The target is ferredoxin: MAYVITSPCIDVKDGACVDVCPVDCIYEGGRMFYIQPDECIDCGICESICPVAAIYPDDDLPAEEAPFLAANRAYFGAEVTGLGRPGGASGEKHRRDADHPLIAAAPANPDTKAS

The starting nanobody, numbered sequentially rather than by an antibody scheme: QVQLQESGGGLVQPGGSLRLSCAASGFTDNIFYMSWVRQAPGEGREWVSSILVGSSTTYYDDSVKGRFTIARDNVKNTLYLLMDSLKSDDTAVYYCTTLVLGGGRRRRRYVWGQGTQVTVSS

The two are predicted to dock like this:
Amino acid sequence: MAYVITSPCIDVKDGACVDVCPVDCIYEGGRMFYIQPDECIDCGICESICPVAAIYPDDDLPAEEAPFLAANRAYFGAEVTGLGRPGGASGEKHRRDADHPLIAAAPANPDTKAS
Amino acid sequence: QVQLQESGGGLVQPGGSLRLSCAASGFTDNIFYMSWVRQAPGEGREWVSSILVGSSTTYYDDSVKGRFTIARDNVKNTLYLLMDSLKSDDTAVYYCTTLVLGGGRRRRRYVWGQGTQVTVSS
């Protein structure tokens, strides 16, 4: 069982979740963070700290966010980044300027271009 | 504001077919994916299928893959769910939903239709 980052994270990428993850399984993509589901230990700290409430356990995921379950896993596959199971984000080492097609398709949030 | 209206539900026998429609109206420029979600009596909501508006890439729950087809008419802003080989456990209220940019800031929120009832029984 693992946690999943969902739509409120798109173009927000607050990052508090990264700081608190005890196994460092939250990886930075272009427009969203992604949780590696095989590294996640199901502790839930990331959910409680996320300021936009974007993070859910995979067995209590709102139905409307269900596609993000597959998107978080697929991000690490050959079709997106090929990162696999790196064993920790290690700061910016595994940061990628890439996103799963579901996230990439989202319109840009106008307010994220603040001056 | 975006409004969604489902239609096409009804009573069918097992093995039968239905086509659901979801008409989107209002300010639809921010729609980038749309989904069907269903809820059986006494159950939680269950995701069924989604489609990306631009690429027309489709996603299905394993329980419906091969039986249901999601499609969208971009000119009419209408989402469809073609349901074939219906089973009794497909009985539910079917909702369409989409994620839009909400009130004024960078908030994203889901817009929901009111649902259409599908009943599969002999």

All structures and outcomes here are computed predictions, and none has been measured.

Q: Is the binder's p.Ser50Trp, p.Arg108Trp, p.Tyr110Arg variant predicted to gain or lose affinity against the starting baseline?

A: It loses much of its predicted affinity and cannot be placed reliably on the target. In the baseline, Ser50 grazes target Pro67, Arg108 forms a salt bridge with target Asp11, and Tyr110 hydrogen-bonds to target Glu64 and Glu65. Disrupted polar pairings or crowding by tryptophan could be responsible.

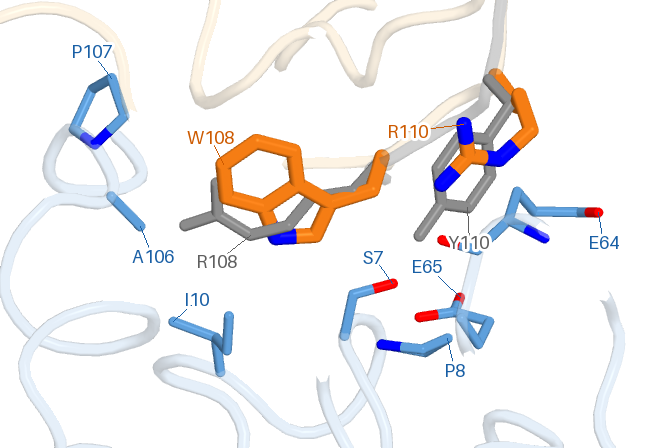
Replacements p.Arg108Trp and p.Tyr110Arg are laid onto the baseline pose near target Ile10, Glu64 and Glu65, with old side chains gray, new ones orange and target residues blue. Here and below, any dashes link polar atoms that lie close in one sampled model; the description keeps to bonds found in a majority of the models.

Q: Consider p.Phe32Tyr. Does it raise, lower or preserve predicted binding?

A: It raises predicted binding and becomes the baseline. Either ring at this CDR1 position rests against target Ala105, Ala106 and Pro107, while binder Arg108 gains a hydrogen bond to target Asn109. The added hydroxyl has no evident partner, so the benefit may be indirect.

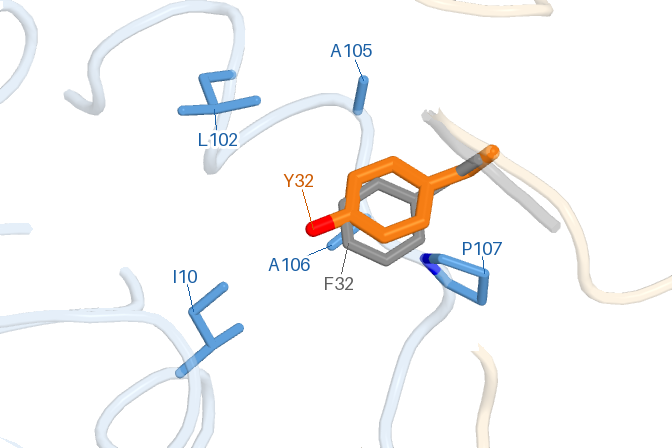
Replacement p.Phe32Tyr is shown beside target Ala105, Ala106 and Pro107.

Q: Is the combination p.Tyr33Phe, p.Leu52Gly, p.Arg106Lys affinity-enhancing, affinity-reducing or neutral?

A: Strongly affinity-reducing in the prediction, with no dependable pose. Baseline Tyr33 bonds to the backbone of target Glu64, Leu52 in CDR2 covers target Pro101 and Leu102, and Arg106 makes only glancing contact. Glycine would strip that hydrophobic cover, though this trial cannot assign blame.

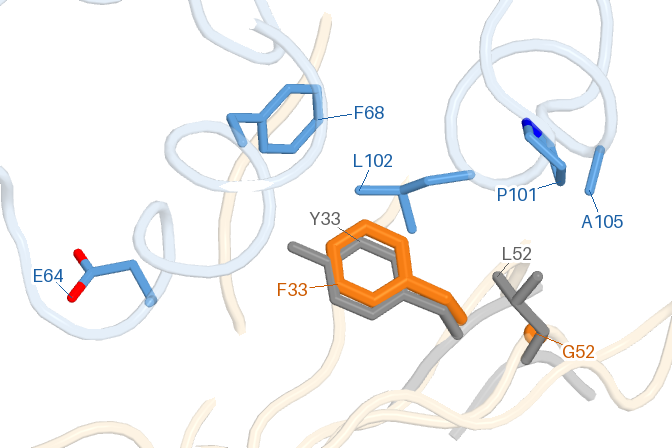
Replacements p.Tyr33Phe and p.Leu52Gly appear with target Glu64, Pro101 and Leu102.

Q: What is p.Arg105Leu likely to do to binding?

A: Likely nothing: predicted binding is about the same, and the baseline stays. Arg105 in CDR3 lies against target Pro110 and Asp111, whereas leucine only brushes target Thr112. The arginine's contacts seem dispensable.

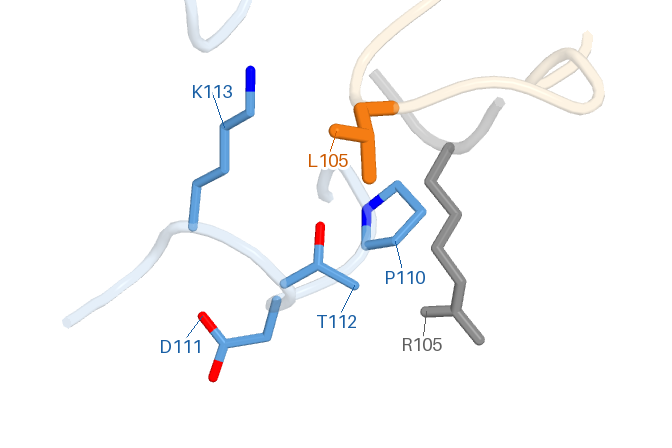
Replacement p.Arg105Leu is shown near target Pro110, Asp111 and Thr112.

Q: Does binding survive p.Leu101Arg intact?

A: No, it is predicted to weaken. Leu101 in CDR3 skims the target's Pro107 to Pro110 stretch. Arginine bonds to the backbone of target Ala108 and presses on Pro110, so lost contact is no explanation. Pulling its charge away from water may cost more than the bond repays.

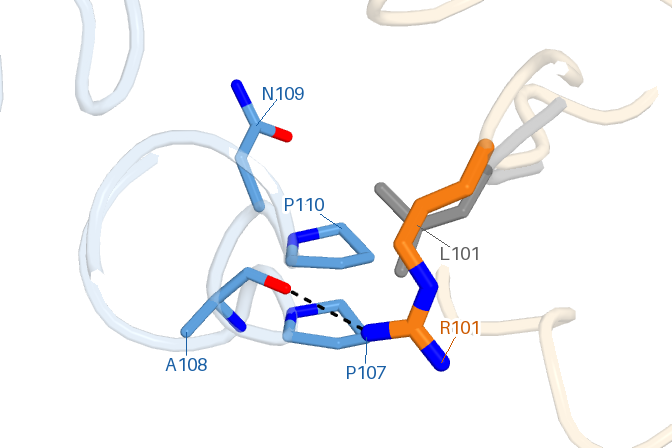
Replacement p.Leu101Arg appears beside target Pro107 through Pro110.

Q: What does p.Leu52Phe with p.Thr97Arg and p.Arg108Tyr do to the interaction?

A: It greatly loosens the modelled interaction, leaving no trustworthy pose. Tyrosine cannot reproduce Arg108's salt bridge to target Asp11. Larger side chains might also crowd target Pro101 and Leu102 from position 52, or target Glu64 from position 97.

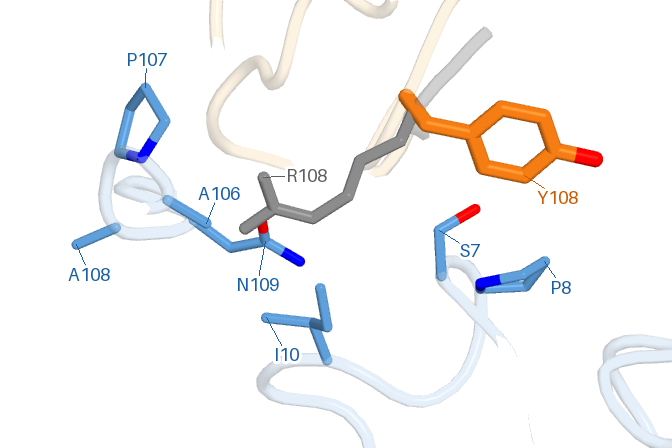
Replacement p.Arg108Tyr is laid onto the baseline pose near target Ile10, Pro107 and Asn109.

Q: Does the p.Asn30Gly, p.Tyr32Phe variant gain or lose affinity?

A: Neither; predicted affinity is about unchanged, and the baseline keeps Tyr32. Position 30 still grazes target Pro107, and phenylalanine retains the ring's packing while adding target Leu102. Binder Leu101 also settles against target Asn109. Since tyrosine earlier beat phenylalanine, glycine may be offsetting the reversal.

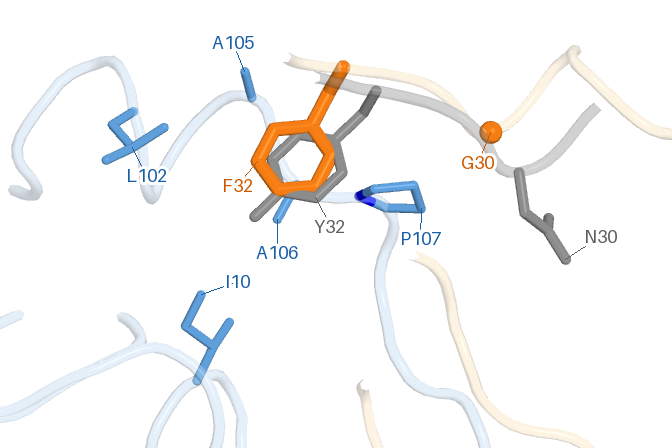
Replacements p.Tyr32Phe and p.Asn30Gly appear with target Leu102, Ala105 and Pro107.

Q: Consider p.Leu101Ser. Does it raise, lower or preserve binding?

A: It lowers predicted binding. Serine still skims the same target loop but no longer reaches Asn109, and binder Arg108 loses its hydrogen bond to that residue. With arginine also worse, position 101 appears to prefer a nonpolar side chain.

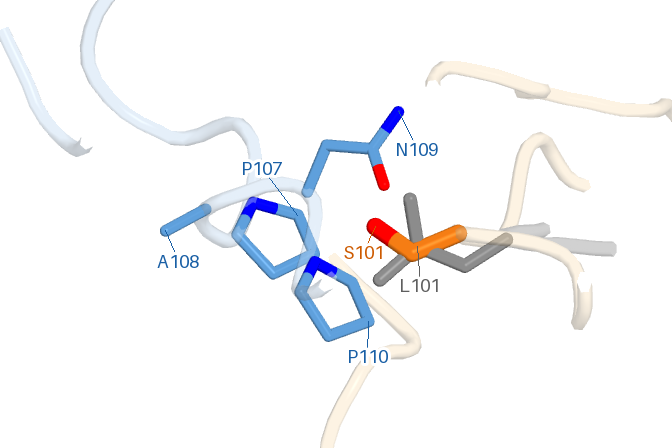
Replacement p.Leu101Ser is shown beside target Pro107 through Pro110.

Q: Is p.Gly104Gln with p.Arg107Pro affinity-enhancing, affinity-reducing or neutral?

A: Affinity-enhancing in the prediction, and both replacements enter the baseline. Arg107 had no stable partner, but proline nestles against target Pro8 and Val52. Position 104 stays free of lasting contact. Target Asn109 gains packing from binder Leu101 and loses its bond to Arg108. Proline plausibly suits the nonpolar patch and stiffens CDR3, although this trial does not separate the replacements.

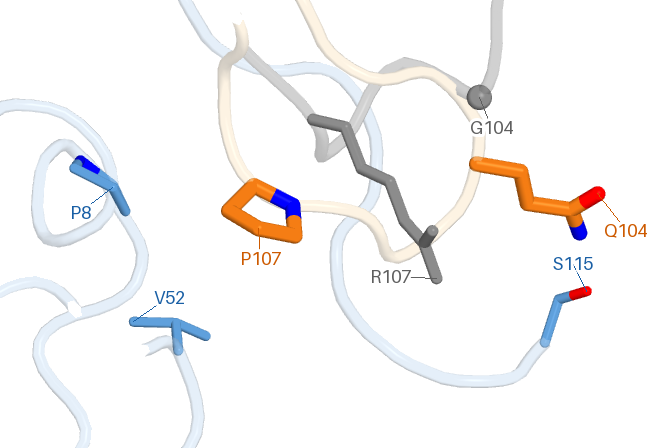
Replacements p.Arg107Pro and p.Gly104Gln appear with target Pro8, Val52 and Ser115.

Q: What are p.Asn30Gly, p.Tyr33Phe and p.Gln104Gly together likely to do to binding?

A: Likely enhance it, by the prediction, and all three are carried forward. Phe33 gives up the hydrogen bond to target Glu64 but stays against target Pro67 and Leu102, suggesting that the ring matters more than the hydroxyl. Gly30 eases off target Pro107, the restored Gly104 brushes target Asn109, Asp111 and Thr112, and binder Leu52 gains contact with target Pro101. No single replacement can take the credit.

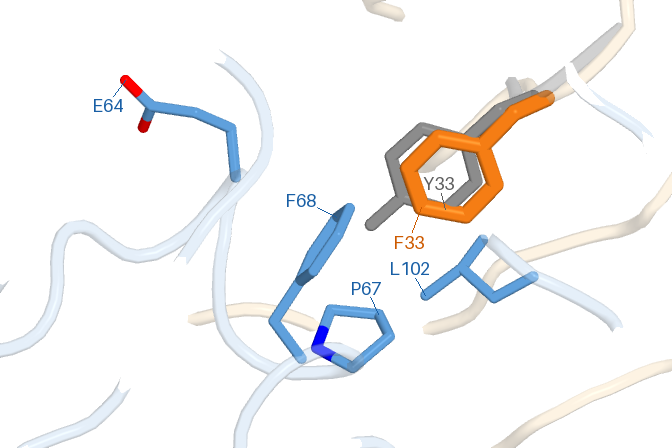
Replacement p.Tyr33Phe is shown among target Glu64, Pro67, Phe68 and Leu102.

Q: Does binding survive p.Tyr32Glu intact?

A: No, predicted binding weakens sharply. In this baseline, Tyr32 hydrogen-bonds to the backbone of target Leu102 and lies across Ala105, Ala106 and Pro107. Glutamate keeps only the Ala105 contact, and new packing by binder Leu99 and Leu101 does not compensate. A carboxylate probably suits this nonpolar surface poorly, and it cannot donate a hydrogen bond.

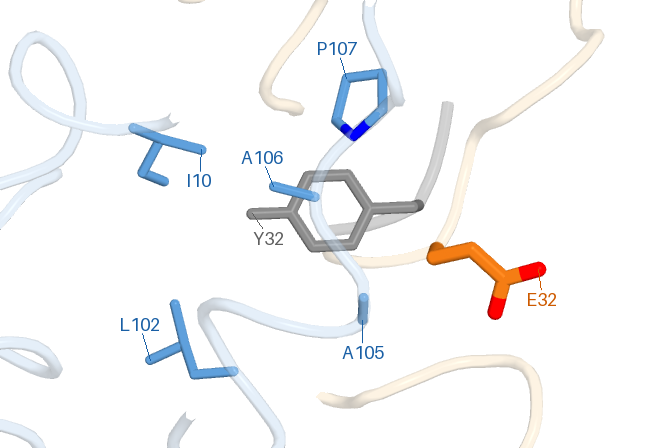
Replacement p.Tyr32Glu appears beside target Leu102 and Ala105 through Pro107.

Q: What do p.Tyr32Phe, p.Arg105Ile and p.Tyr110Trp jointly do to the interaction?

A: They loosen the modelled interaction greatly. Phe32 loses the backbone bond to target Leu102. Trp110 still bonds to target Glu65 but loses the Glu64 backbone bond and the Ser7 contact. Position 105 shifts its light touch to target Pro51 and Val52, while binder Pro107 leaves its patch and Trp47 leaves target Ala63. These losses may add up.

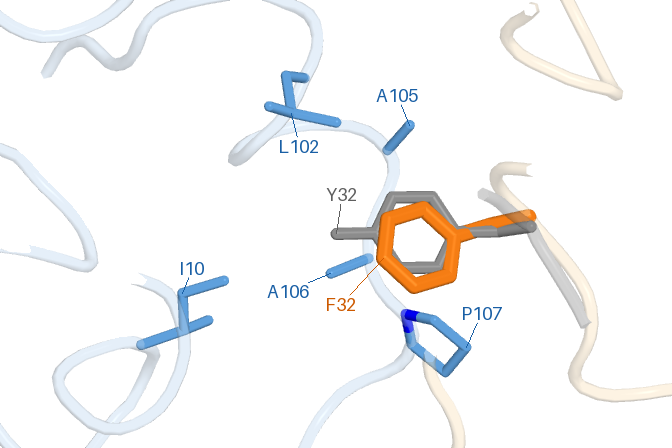
Replacement p.Tyr32Phe is shown with target Leu102 and Ala105 through Pro107.

Q: Does the p.Leu99His variant gain or lose affinity?

A: It loses a great deal of predicted affinity. Both side chains at this CDR3 position contact target Ser7. Elsewhere, Tyr32 loses its bond to target Leu102, and Leu101 gains contact with target Pro107. These shifts hardly explain so large a drop; a polar ring may fit poorly where leucine sat.

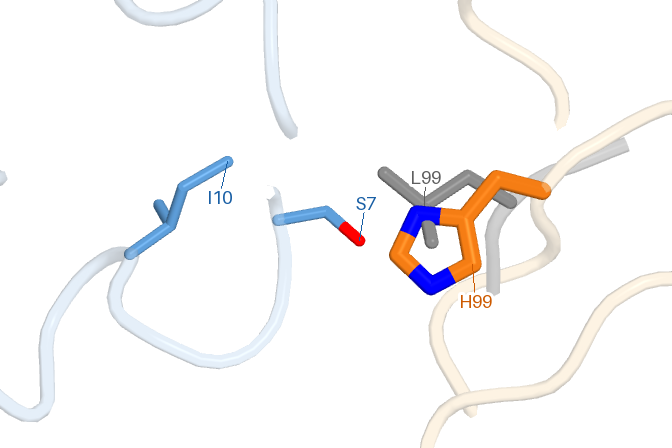
Replacement p.Leu99His appears near target Ser7 and Ile10.

Q: Consider p.Gly30Tyr, p.Tyr32Met and p.Thr97Tyr together. Do they raise, lower or preserve binding?

A: They lower predicted binding severely, and no credible pose emerges. Methionine lacks the ring and hydroxyl that Tyr32 uses. The new tyrosines also add bulk where small residues only grazed target Pro107 and Glu64, which could cause crowding.

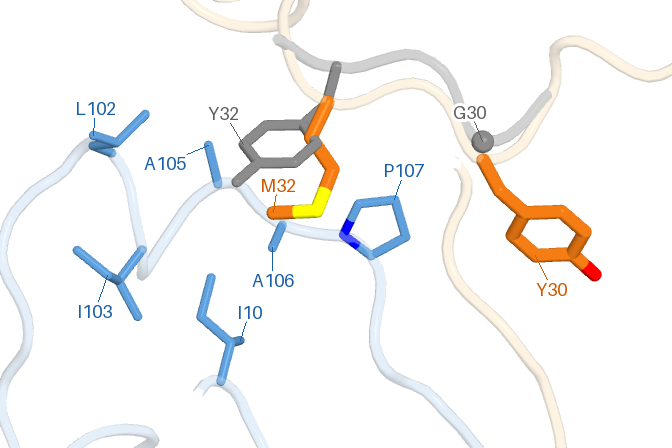
Replacements p.Tyr32Met and p.Gly30Tyr are laid onto the baseline pose near target Leu102, Ala105 and Pro107.

Q: Is the p.Tyr59Val, p.Leu99His, p.Arg108Phe variant affinity-enhancing, affinity-reducing or neutral?

A: Strongly affinity-reducing, as computed. Phe108 lies against target Ser7, Ile10 and Pro107 but forfeits the Asp11 salt bridge and the Pro107 backbone bond. Val59 loses a faint contact with target His100, and binder Phe33, Leu52 and Pro107 each shed packing. His99 now bonds to target Glu64 and Glu65, and Tyr32 packs more widely, but these new contacts apparently cannot replace the old.

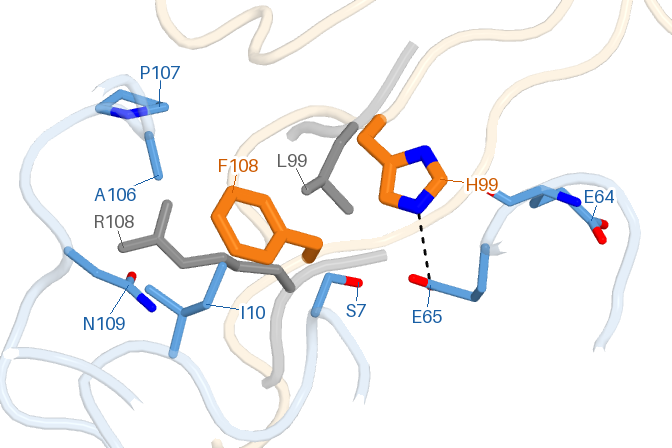
Replacements p.Arg108Phe and p.Leu99His appear with target Ser7, Ile10, Glu64 and Glu65.

Q: What are p.Ser50Gly, p.Arg106Tyr and p.Pro107Leu together likely to do to binding?

A: Likely diminish it greatly, by the prediction. Leu107 fails to hold target Pro8 and Val52, Gly50 no longer grazes target Pro67, and position 106 stays peripheral. Framework Val37 and Trp47 release target Ala63, and Tyr32 loses its backbone bond, although Arg108 regains one hydrogen bond, to target Asn109. The scattered losses suggest a shifted fit.

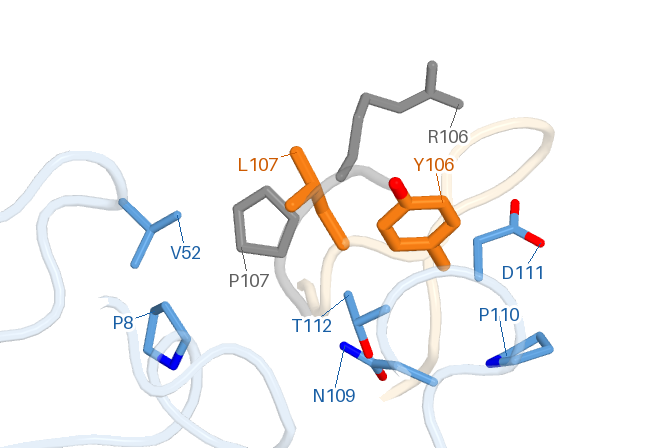
Replacements p.Pro107Leu and p.Arg106Tyr are shown near target Pro8, Val52, Asn109 and Asp111.

Q: Does binding survive p.Pro107Ile intact?

A: No, predicted binding falls steeply. Isoleucine makes no lasting contact with target Pro8 or Val52, and Tyr32 again loses its bond to target Leu102. Since arginine, leucine and isoleucine all miss this patch, proline's backbone constraint probably matters more than hydrophobicity alone.

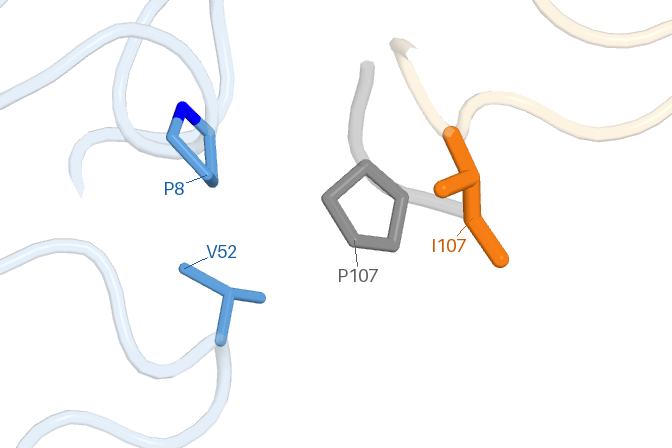
Replacement p.Pro107Ile appears beside target Pro8 and Val52.

Q: What does p.Tyr32Lys with p.Leu99Gly do to the interaction?

A: It loosens the modelled interaction drastically, leaving the pose uncertain. Lysine puts a flexible, charged chain where a ring covered target Ala105 through Pro107, and glycine removes the side chain that met target Ser7. Both positions were sensitive to single replacements, so either could contribute.

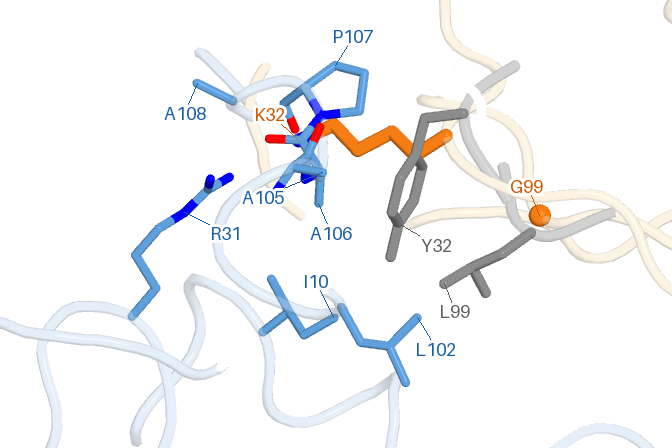
Replacements p.Tyr32Lys and p.Leu99Gly are laid onto the baseline pose near target Ile10, Leu102 and Pro107.

The best design in the series carries p.Asn30Gly, p.Phe32Tyr, p.Tyr33Phe and p.Arg107Pro. It is predicted to bind far better than the start, with a confidently modelled interface.

Its sequence: QVQLQESGGGLVQPGGSLRLSCAASGFTDGIYFMSWVRQAPGEGREWVSSILVGSSTTYYDDSVKGRFTIARDNVKNTLYLLMDSLKSDDTAVYYCTTLVLGGGRRPRRYVWGQGTQVTVSS

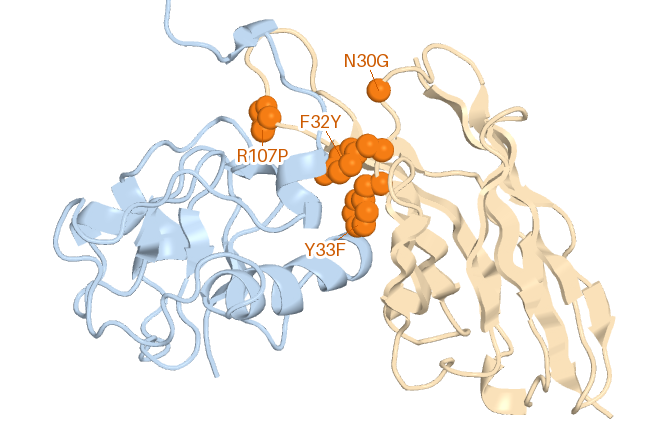
The whole final complex is shown with the target pale blue, the binder pale orange and side chains that differ from the start as orange spheres.

Against this target, the predictions favor aromatic rings in CDR1: Tyr32 covering target Ala105 through Pro107 and bonding to the Leu102 backbone, and Phe33 against target Pro67 and Leu102. In CDR3, they favor proline at 107 for target Pro8 and Val52, and leucines at 99 and 101. Arg108 pairs with target Asp11, Tyr110 bonds to target Glu64 and Glu65, and CDR2 Leu52 covers target Pro101 and Leu102. These three look worth keeping, though they were changed only in combinations. Framework Val37, Trp47 and Trp112, never varied, lie along the target helix from Ala63 to Pro67.

Binder position 105 tolerates leucine, and glycine is acceptable at 30 and 104. The predictions disfavor charge at 32, polar replacements at 99 and 101, and exchanging proline at 107 for a more flexible hydrophobic residue.